# A nanobody against a ubiquitin-like domain

The target was a ubiquitin-like domain-containing protein from Solanoideae.

Target sequence: MRDALTLLSAGIKKGSTLILRYAPITQIIVTTLSGRRFKLMVESDDTVADVKAAIQEKEGIRFHKQRIIYDGRQLQDHVLLVDCGVQYNSVLSVVLTLCGC

Starting nanobody, numbered sequentially rather than by an antibody scheme: QVQLVESGGGLVQAGGSLRLSCAASGSTFSFNAMGWYRQAPGKQREVVATSYSGGITHYADSVKGRFTISRDNDKNTVDLQMNNLKPEDTADYYCRAFSYDSDGGRLSYWGQGTQVTVSS

All structures and binding outcomes here came from computation, and none was measured in an experiment.

## CDR2 and its partners in CDR3

The first design put phenylalanine in place of Tyr52 in the nanobody's CDR2 and was predicted to bind far worse than the start. The tyrosine had rested against the target's Ala49, Asp50 and Ala53, hydrogen-bonding to both the side chain and backbone of Asp50. With phenylalanine, the complex could not be modelled reliably. Only a hydroxyl had been removed, which suggested that its hydrogen bonding anchored the ring on the target's helix.

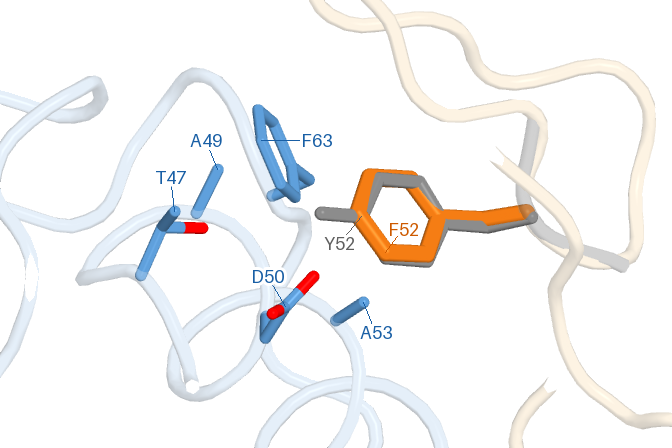
Phenylalanine (new, orange) in place of Tyr52 (old, gray), laid onto the earlier pose, with target residues in blue, including Ala49, Asp50 and Ala53. The close-ups each come from a single predicted structure, whose polar contacts are dashed; the description keeps to bonds found in a majority of the models.

Histidine in place of Asn32 in CDR1, with lysine in place of Tyr52 and asparagine in place of His58 in CDR2, brought a large predicted loss. Asn32 had only grazed the target's Glu57, but His58 had lain against its Ala49, Asp77 and His78. No dependable pose emerged. Losing Tyr52 might have been enough, although the substitutions could not be separated.

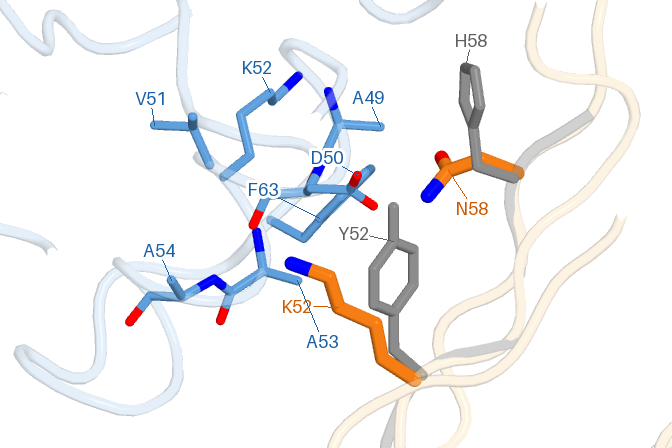
Lysine at 52 and asparagine at 58, laid onto the earlier pose near the target's Ala49, Asp50 and Phe63.

With asparagine in place of Tyr52 and histidine in place of Arg106 in CDR3, computed binding fell steeply. Arg106 had formed a salt bridge with the target's Asp46, touched Glu43 and hydrogen-bonded to the Met41 backbone. The nanobody now docked differently: His106 bonded to the target's Ser44 and Tyr22 backbone, while Asn52 found no lasting partner. A short amide apparently could not stand in for the tyrosine.

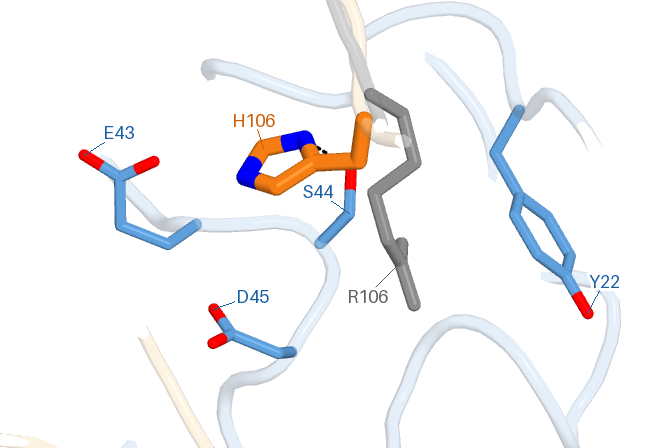
Histidine in place of Arg106 near the target's Tyr22 and Ser44, with the old binder laid onto the new pose.

Two CDR3 substitutions, phenylalanine in place of Tyr100 and leucine in place of Arg106, were strongly disfavored by the calculation. Tyr100 had touched the target's Met41 and Ala54, and both original side chains had hydrogen-bonded to the Met41 backbone. Neither replacement side chain could make such a bond or pair with the target's Asp46, and the binder's placement became uncertain.

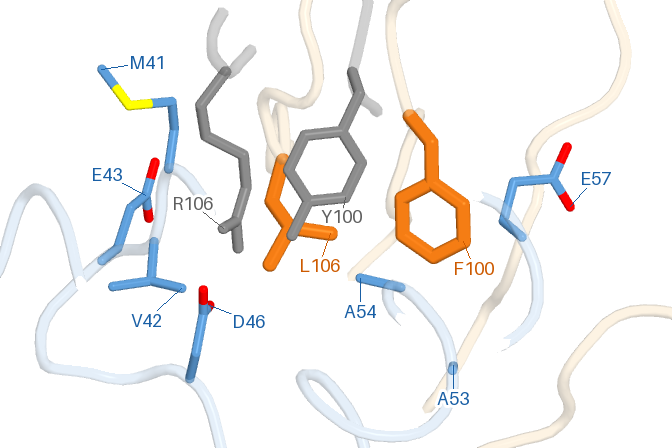
Phenylalanine at 100 and leucine at 106, with the target's Met41, Asp46 and Ala54.

Predicted binding was greatly reduced by aspartate in place of Tyr52 together with glutamate in place of Ser53. The serine had only brushed the target's Glu57. Besides removing the tyrosine ring, the pair brought negative charges toward the target's Asp50 and Glu57, and repulsion may have contributed to the lack of a credible pose.

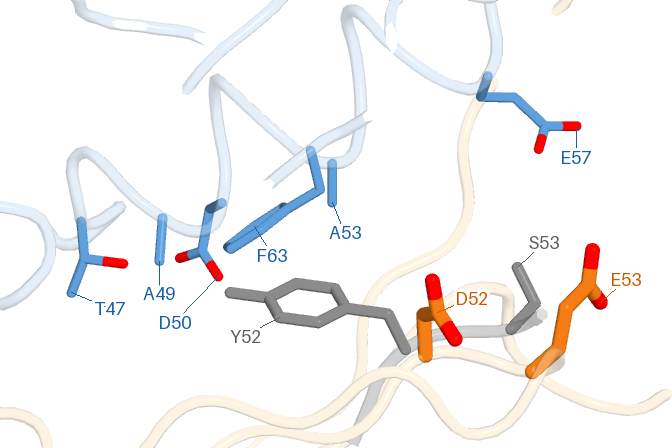
Aspartate at 52 and glutamate at 53, laid onto the earlier pose beside the target's Asp50 and Glu57.

A design with proline in place of both His58 and Arg106 was predicted to bind much worse. It gave up the histidine's fit beside the target's His78 and the arginine's salt bridge to Asp46, and yielded no trustworthy complex. Proline also restricts the backbone and lacks an amide hydrogen, so either loop may have been distorted.

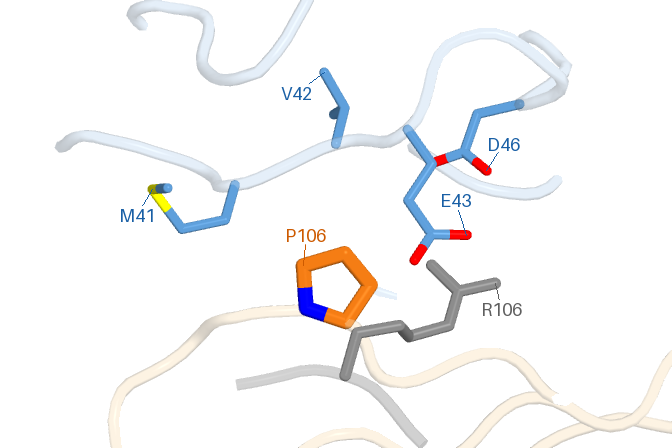
Proline in place of Arg106, near the target's Met41, Glu43 and Asp46.

Proline in place of Ile56, in CDR2, also produced a large predicted loss. Like isoleucine, it met the target's Phe63, and it reached His64 as well. Elsewhere, the binder's Tyr52 gained contact with Phe63, but His58 left the target's Ala49 and Tyr100 no longer rested on Met41. These modest changes did not readily explain so large a loss. The starting nanobody remained the best design so far.

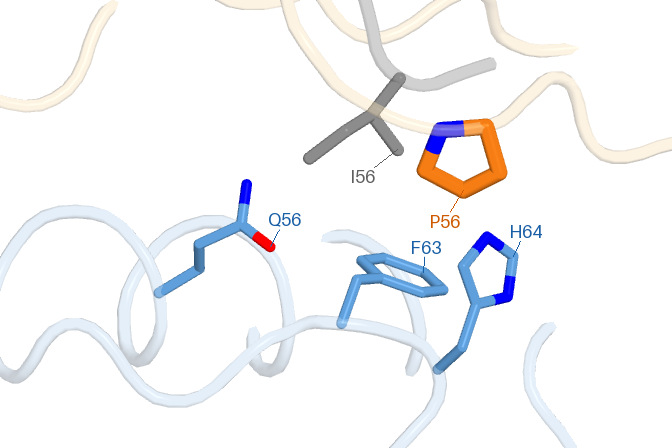
Proline in place of Ile56, with the target's Gln56, Phe63 and His64.

## Position 58 and the CDR3 face

Valine in place of His58, phenylalanine in place of Tyr100 and leucine in place of Arg106 together gave a predicted gain, and all three were carried forward. Val58 kept the histidine's target partners, Ala49, Asp77 and His78. In a shifted pose, Phe100 left the target's Met41 to lie along Ala53, Ala54 and Glu57. Leu106 traded the salt bridge for packing against the target's Leu40, Asp50 and Ala54, and its backbone hydrogen-bonded to that of Met41. Framework Val47 also reached the target's Leu80.

The same CDR3 pair had fared badly with His58, so valine made the difference in this setting. Its smaller size may have let the nanobody settle where the nonpolar CDR3 residues could cover the helix's exposed alanines.

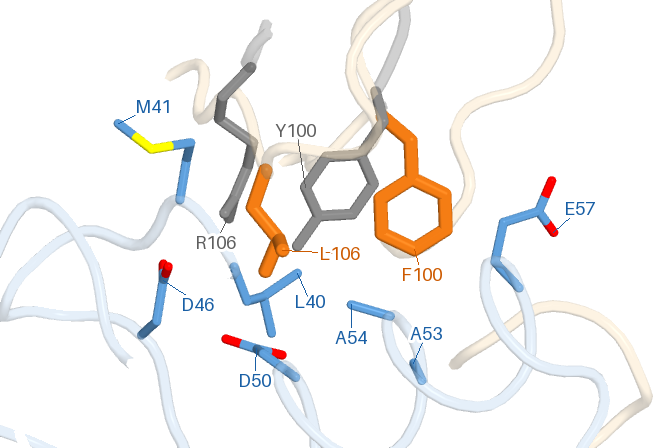
Leucine at 106 and phenylalanine at 100, with the target's Leu40, Met41, Asp50, Ala53, Ala54 and Glu57.

Against this new best design so far, isoleucine in place of Leu106 and glycine in place of Ser108 left predicted binding essentially unchanged, and were not kept. Ile106 preserved the backbone bond to the target's Met41 and the contacts with Asp50 and Ala54, exchanging Leu40 for Asp46 and Val51. Position 108 stayed peripheral. Either branched aliphatic residue seemed to suit position 106.

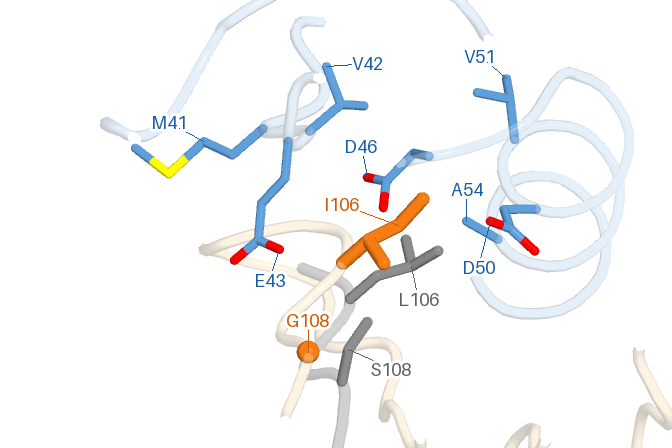
Isoleucine at 106 and glycine at 108, with the target's Met41, Glu43, Asp46, Val51 and Ala54.

Computed binding dropped sharply with arginine in place of Tyr59 in CDR2, tyrosine in place of Leu106 and aspartate in place of Ser108. Tyr59 had only skimmed the target's His78, and Ser108 its Glu43 and Asp46. No convincing pose remained. The aspartate may have been repelled by those acids, or the tyrosine may have been too bulky for leucine's niche.

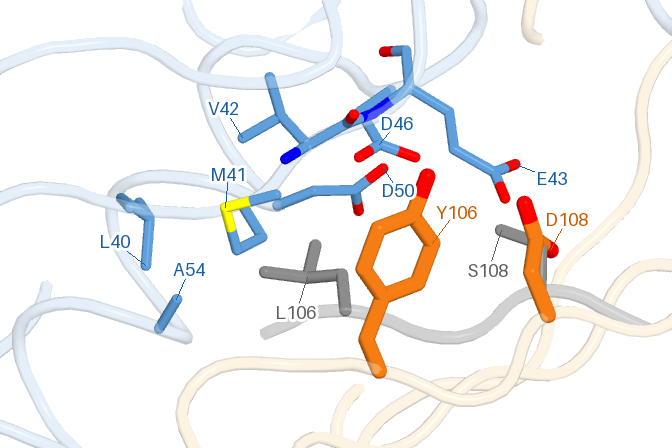
Tyrosine at 106 and aspartate at 108, laid onto the earlier pose near the target's Met41, Glu43 and Asp46.

Proline in place of Phe100 made little difference to predicted binding and was not adopted. Of the phenylalanine's target partners, only Glu57 remained. The pose shifted, separating Leu106 from the target's Leu40 and Met41 backbone, and Val47 from Leu80. In apparent compensation, the binder's Asn32 and Tyr37 hydrogen-bonded to the target's Glu57 and Asp50, respectively, and Tyr52 reached Phe63. An aromatic ring at 100 was thus not indispensable.

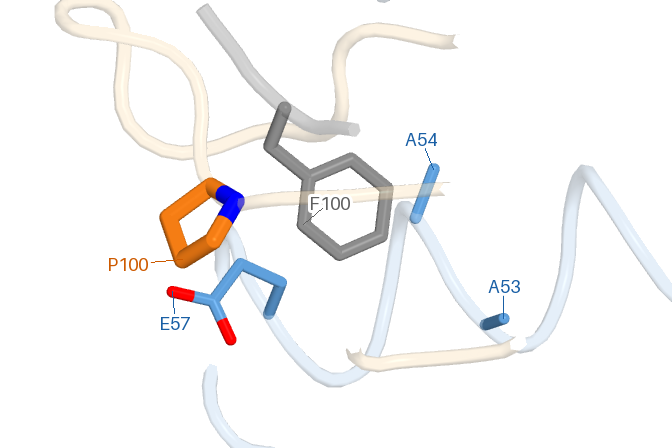
Proline in place of Phe100, beside the target's Ala53, Ala54 and Glu57.

The calculation heavily disfavored leucine in place of Ile56, serine in place of Phe100 and tyrosine in place of Leu106. These altered the residue facing the target's Phe63 and His64 and both residues covering its Ala54, and the complex could not be placed with confidence. Tyrosine at 106 had again accompanied a loss, though never as the only substitution.

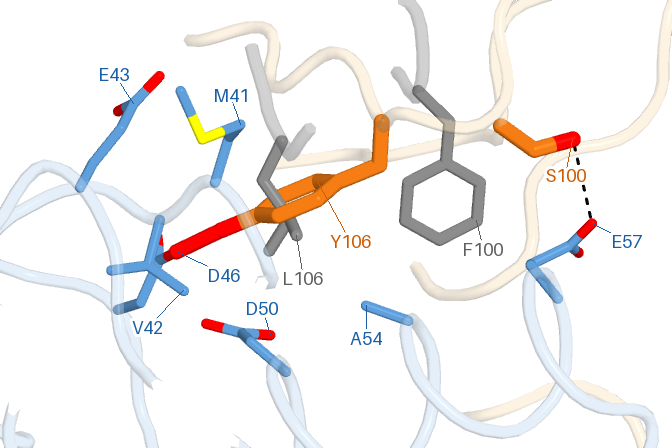
Tyrosine at 106 and serine at 100, with the target's Met41, Asp50, Ala54 and Glu57.

Leucine in place of Arg96, at the base of CDR3, combined with methionine in place of Phe100, was predicted to bind far worse. Arg96 had formed a salt bridge with the target's Asp46, and the new design had no well-defined pose. Since position 100 had tolerated proline, the likelier cause was removal of a positive charge from an acidic surface.

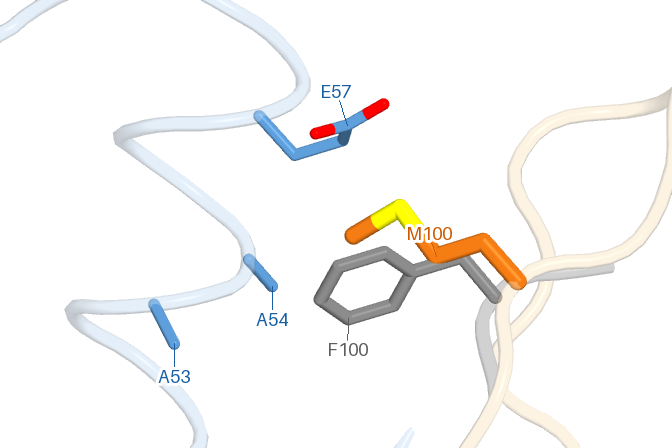
Methionine in place of Phe100, laid onto the earlier pose by the target's Ala53, Ala54 and Glu57.

A large predicted loss followed leucine in place of Val58, threonine in place of Tyr59 and tyrosine in place of Phe100. Leu58 retained valine's partners, Thr59 lost a faint contact with the target's His78, and Tyr100 hydrogen-bonded to the target's Asp50 backbone. As the pose shifted, the binder's Gly104 took over the Met41 backbone bond from Leu106, and contacts with the target's Leu40 and Leu80 disappeared. Similar contacts had been lost harmlessly with Pro100, so the cause remained unclear.

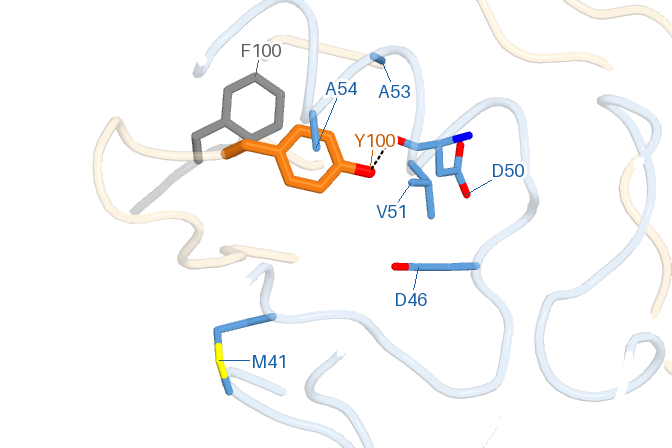
Tyrosine in place of Phe100 near the target's Asp50, Ala53 and Ala54, with the old binder laid onto the new pose.

## CDR1 and the base of CDR3

With glycine in place of Ala33 in CDR1, computed binding went up, and the substitution was retained. Neither residue made a lasting contact with the target. The binder's Leu106 exchanged the target's Leu40 for Asp46, while Phe98 drew back from Asp50. Removing a methyl group may have let neighboring loops settle differently, but the contacts did not explain the gain.

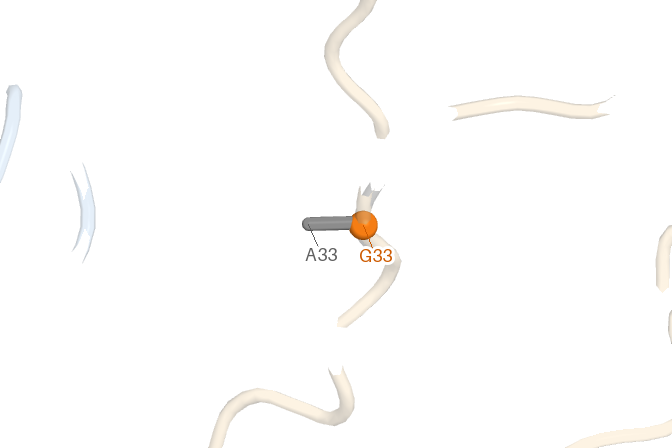
Glycine in place of Ala33, with no target residue close enough to be drawn.

Predicted binding improved again with leucine in place of Phe98 and arginine in place of Ser99, making this the best design so far. Leu98 nestled against the target's Asp50, which the phenylalanine had by then only grazed, and framework Asp61 reached the target's His78. Arg99, like the serine, had no consistent partner. A closer fit at 98 or longer-range attraction between Arg99 and the acidic surface could have been responsible.

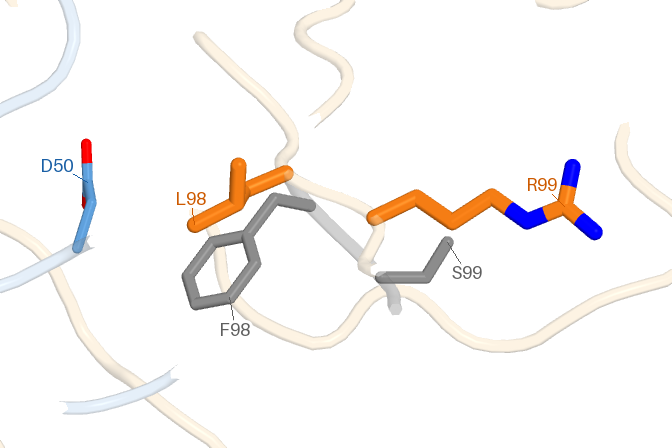
Leucine at 98 and arginine at 99, with the target's Asp50.

## The loops around the target's Asp46 and Asp50

Leucine in place of Ile56, valine in place of Gly104 and tryptophan in place of Leu106 greatly reduced predicted binding. Leu56 still met the target's Phe63, and position 104 stayed marginal. Trp106 lay along the target's helix and hydrogen-bonded to the Asp50 backbone, but lost leucine's contacts with Met41, Val42 and Asp46. Although Phe100 reached the target's Lys58, framework packing against its Asp45, His78 and Leu80 diminished. The large indole may have pried the surfaces apart.

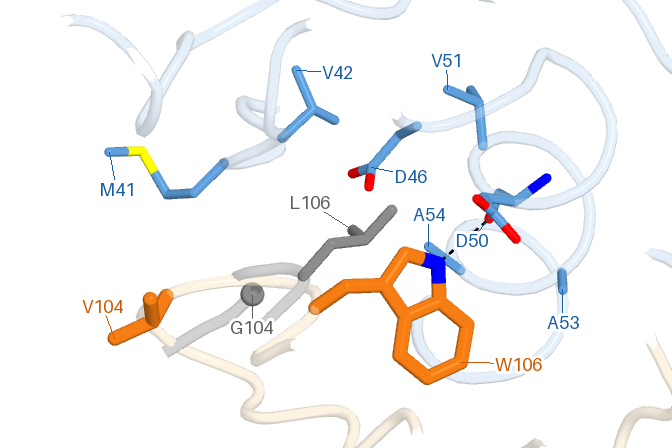
Tryptophan at 106 and valine at 104, with the target's Met41, Val42, Asp50 and Ala54.

Lysine in place of Tyr52 with tyrosine in place of Phe100 was predicted to bind worse. The nanobody adopted a different pose, in which Lys52 formed salt bridges with the target's Asp46 and Asp50, and Tyr100 left the helix to hydrogen-bond with Ser44 and Asp45. These polar contacts apparently did not repay the lost packing over the helix's alanines.

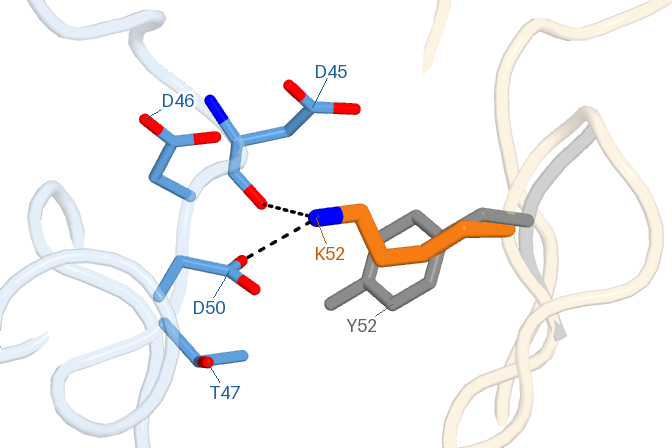
Lysine in place of Tyr52 near the target's Asp45, Asp46 and Asp50, with the old binder laid onto the new pose.

Computed binding went down with asparagine in place of Gly105 and arginine in place of Leu106. Position 105 remained at the fringe of the target's Met41. Arg106 made salt bridges with the target's Glu43 and Asp46, but gave up the backbone pairing with Met41 and the contacts with Asp50 and Ala54. Snug packing seemed more valuable here than exposed ion pairs, although losing glycine's flexibility might also have mattered.

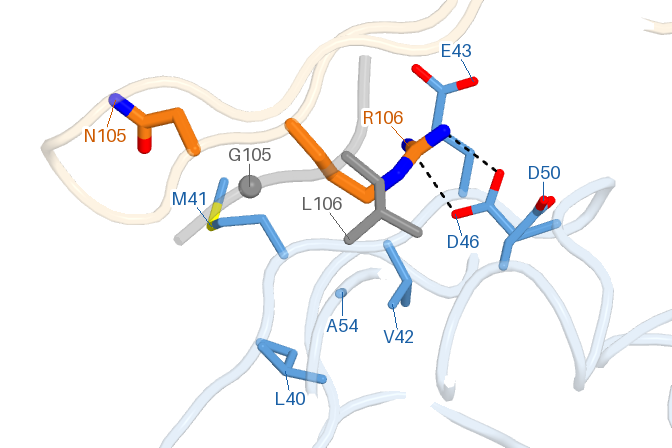
Arginine at 106 and asparagine at 105, with the target's Met41, Glu43, Asp46 and Ala54.

## The whole interface

The best design overall carried Gly33, Val58, Leu98, Arg99, Phe100 and Leu106. It was predicted to bind far better than the start, with a confidently modelled interface.

Final sequence: QVQLVESGGGLVQAGGSLRLSCAASGSTFSFNGMGWYRQAPGKQREVVATSYSGGITVYADSVKGRFTISRDNDKNTVDLQMNNLKPEDTADYYCRALRFDSDGGLLSYWGQGTQVTVSS

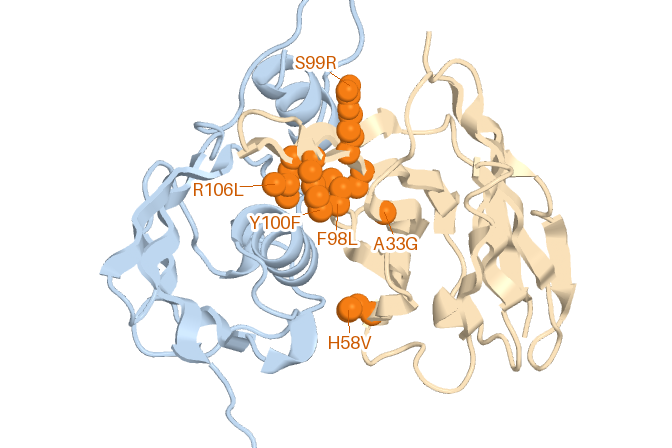
The final complex, with the target pale blue, the nanobody pale orange and the side chains that differ from the start as orange spheres.

## What the target wants from a binder

The predictions favored nonpolar cover for the target's Ala49, Ala53 and Ala54, with polar partners for the surrounding acids. Binder position 52 needed tyrosine, whose ring covered the helix while its hydroxyl could bond to Asp50. Arg96 paired with the target's Asp46 and Asp50, while framework Tyr37 and Arg45 held its Asp45.

Elsewhere, the calculations favored isoleucine at 56 against the target's Phe63, and valines at 47 and 58 beside its His78. With Val58 present, they favored phenylalanine at 100 along the helix, though proline was tolerated, and leucine or isoleucine at 106, its backbone paired with the target's Met41. Glycine at 33 helped without touching the target, and Leu98 and Arg99 helped as a pair.

The clearest things to avoid were replacing Tyr52 and placing proline at 56. On the weaker evidence of combined substitutions, the predictions also argued against removing Arg96, putting a bulky aromatic at 106, adding acids near the target's own, and trading close packing for extra salt bridges.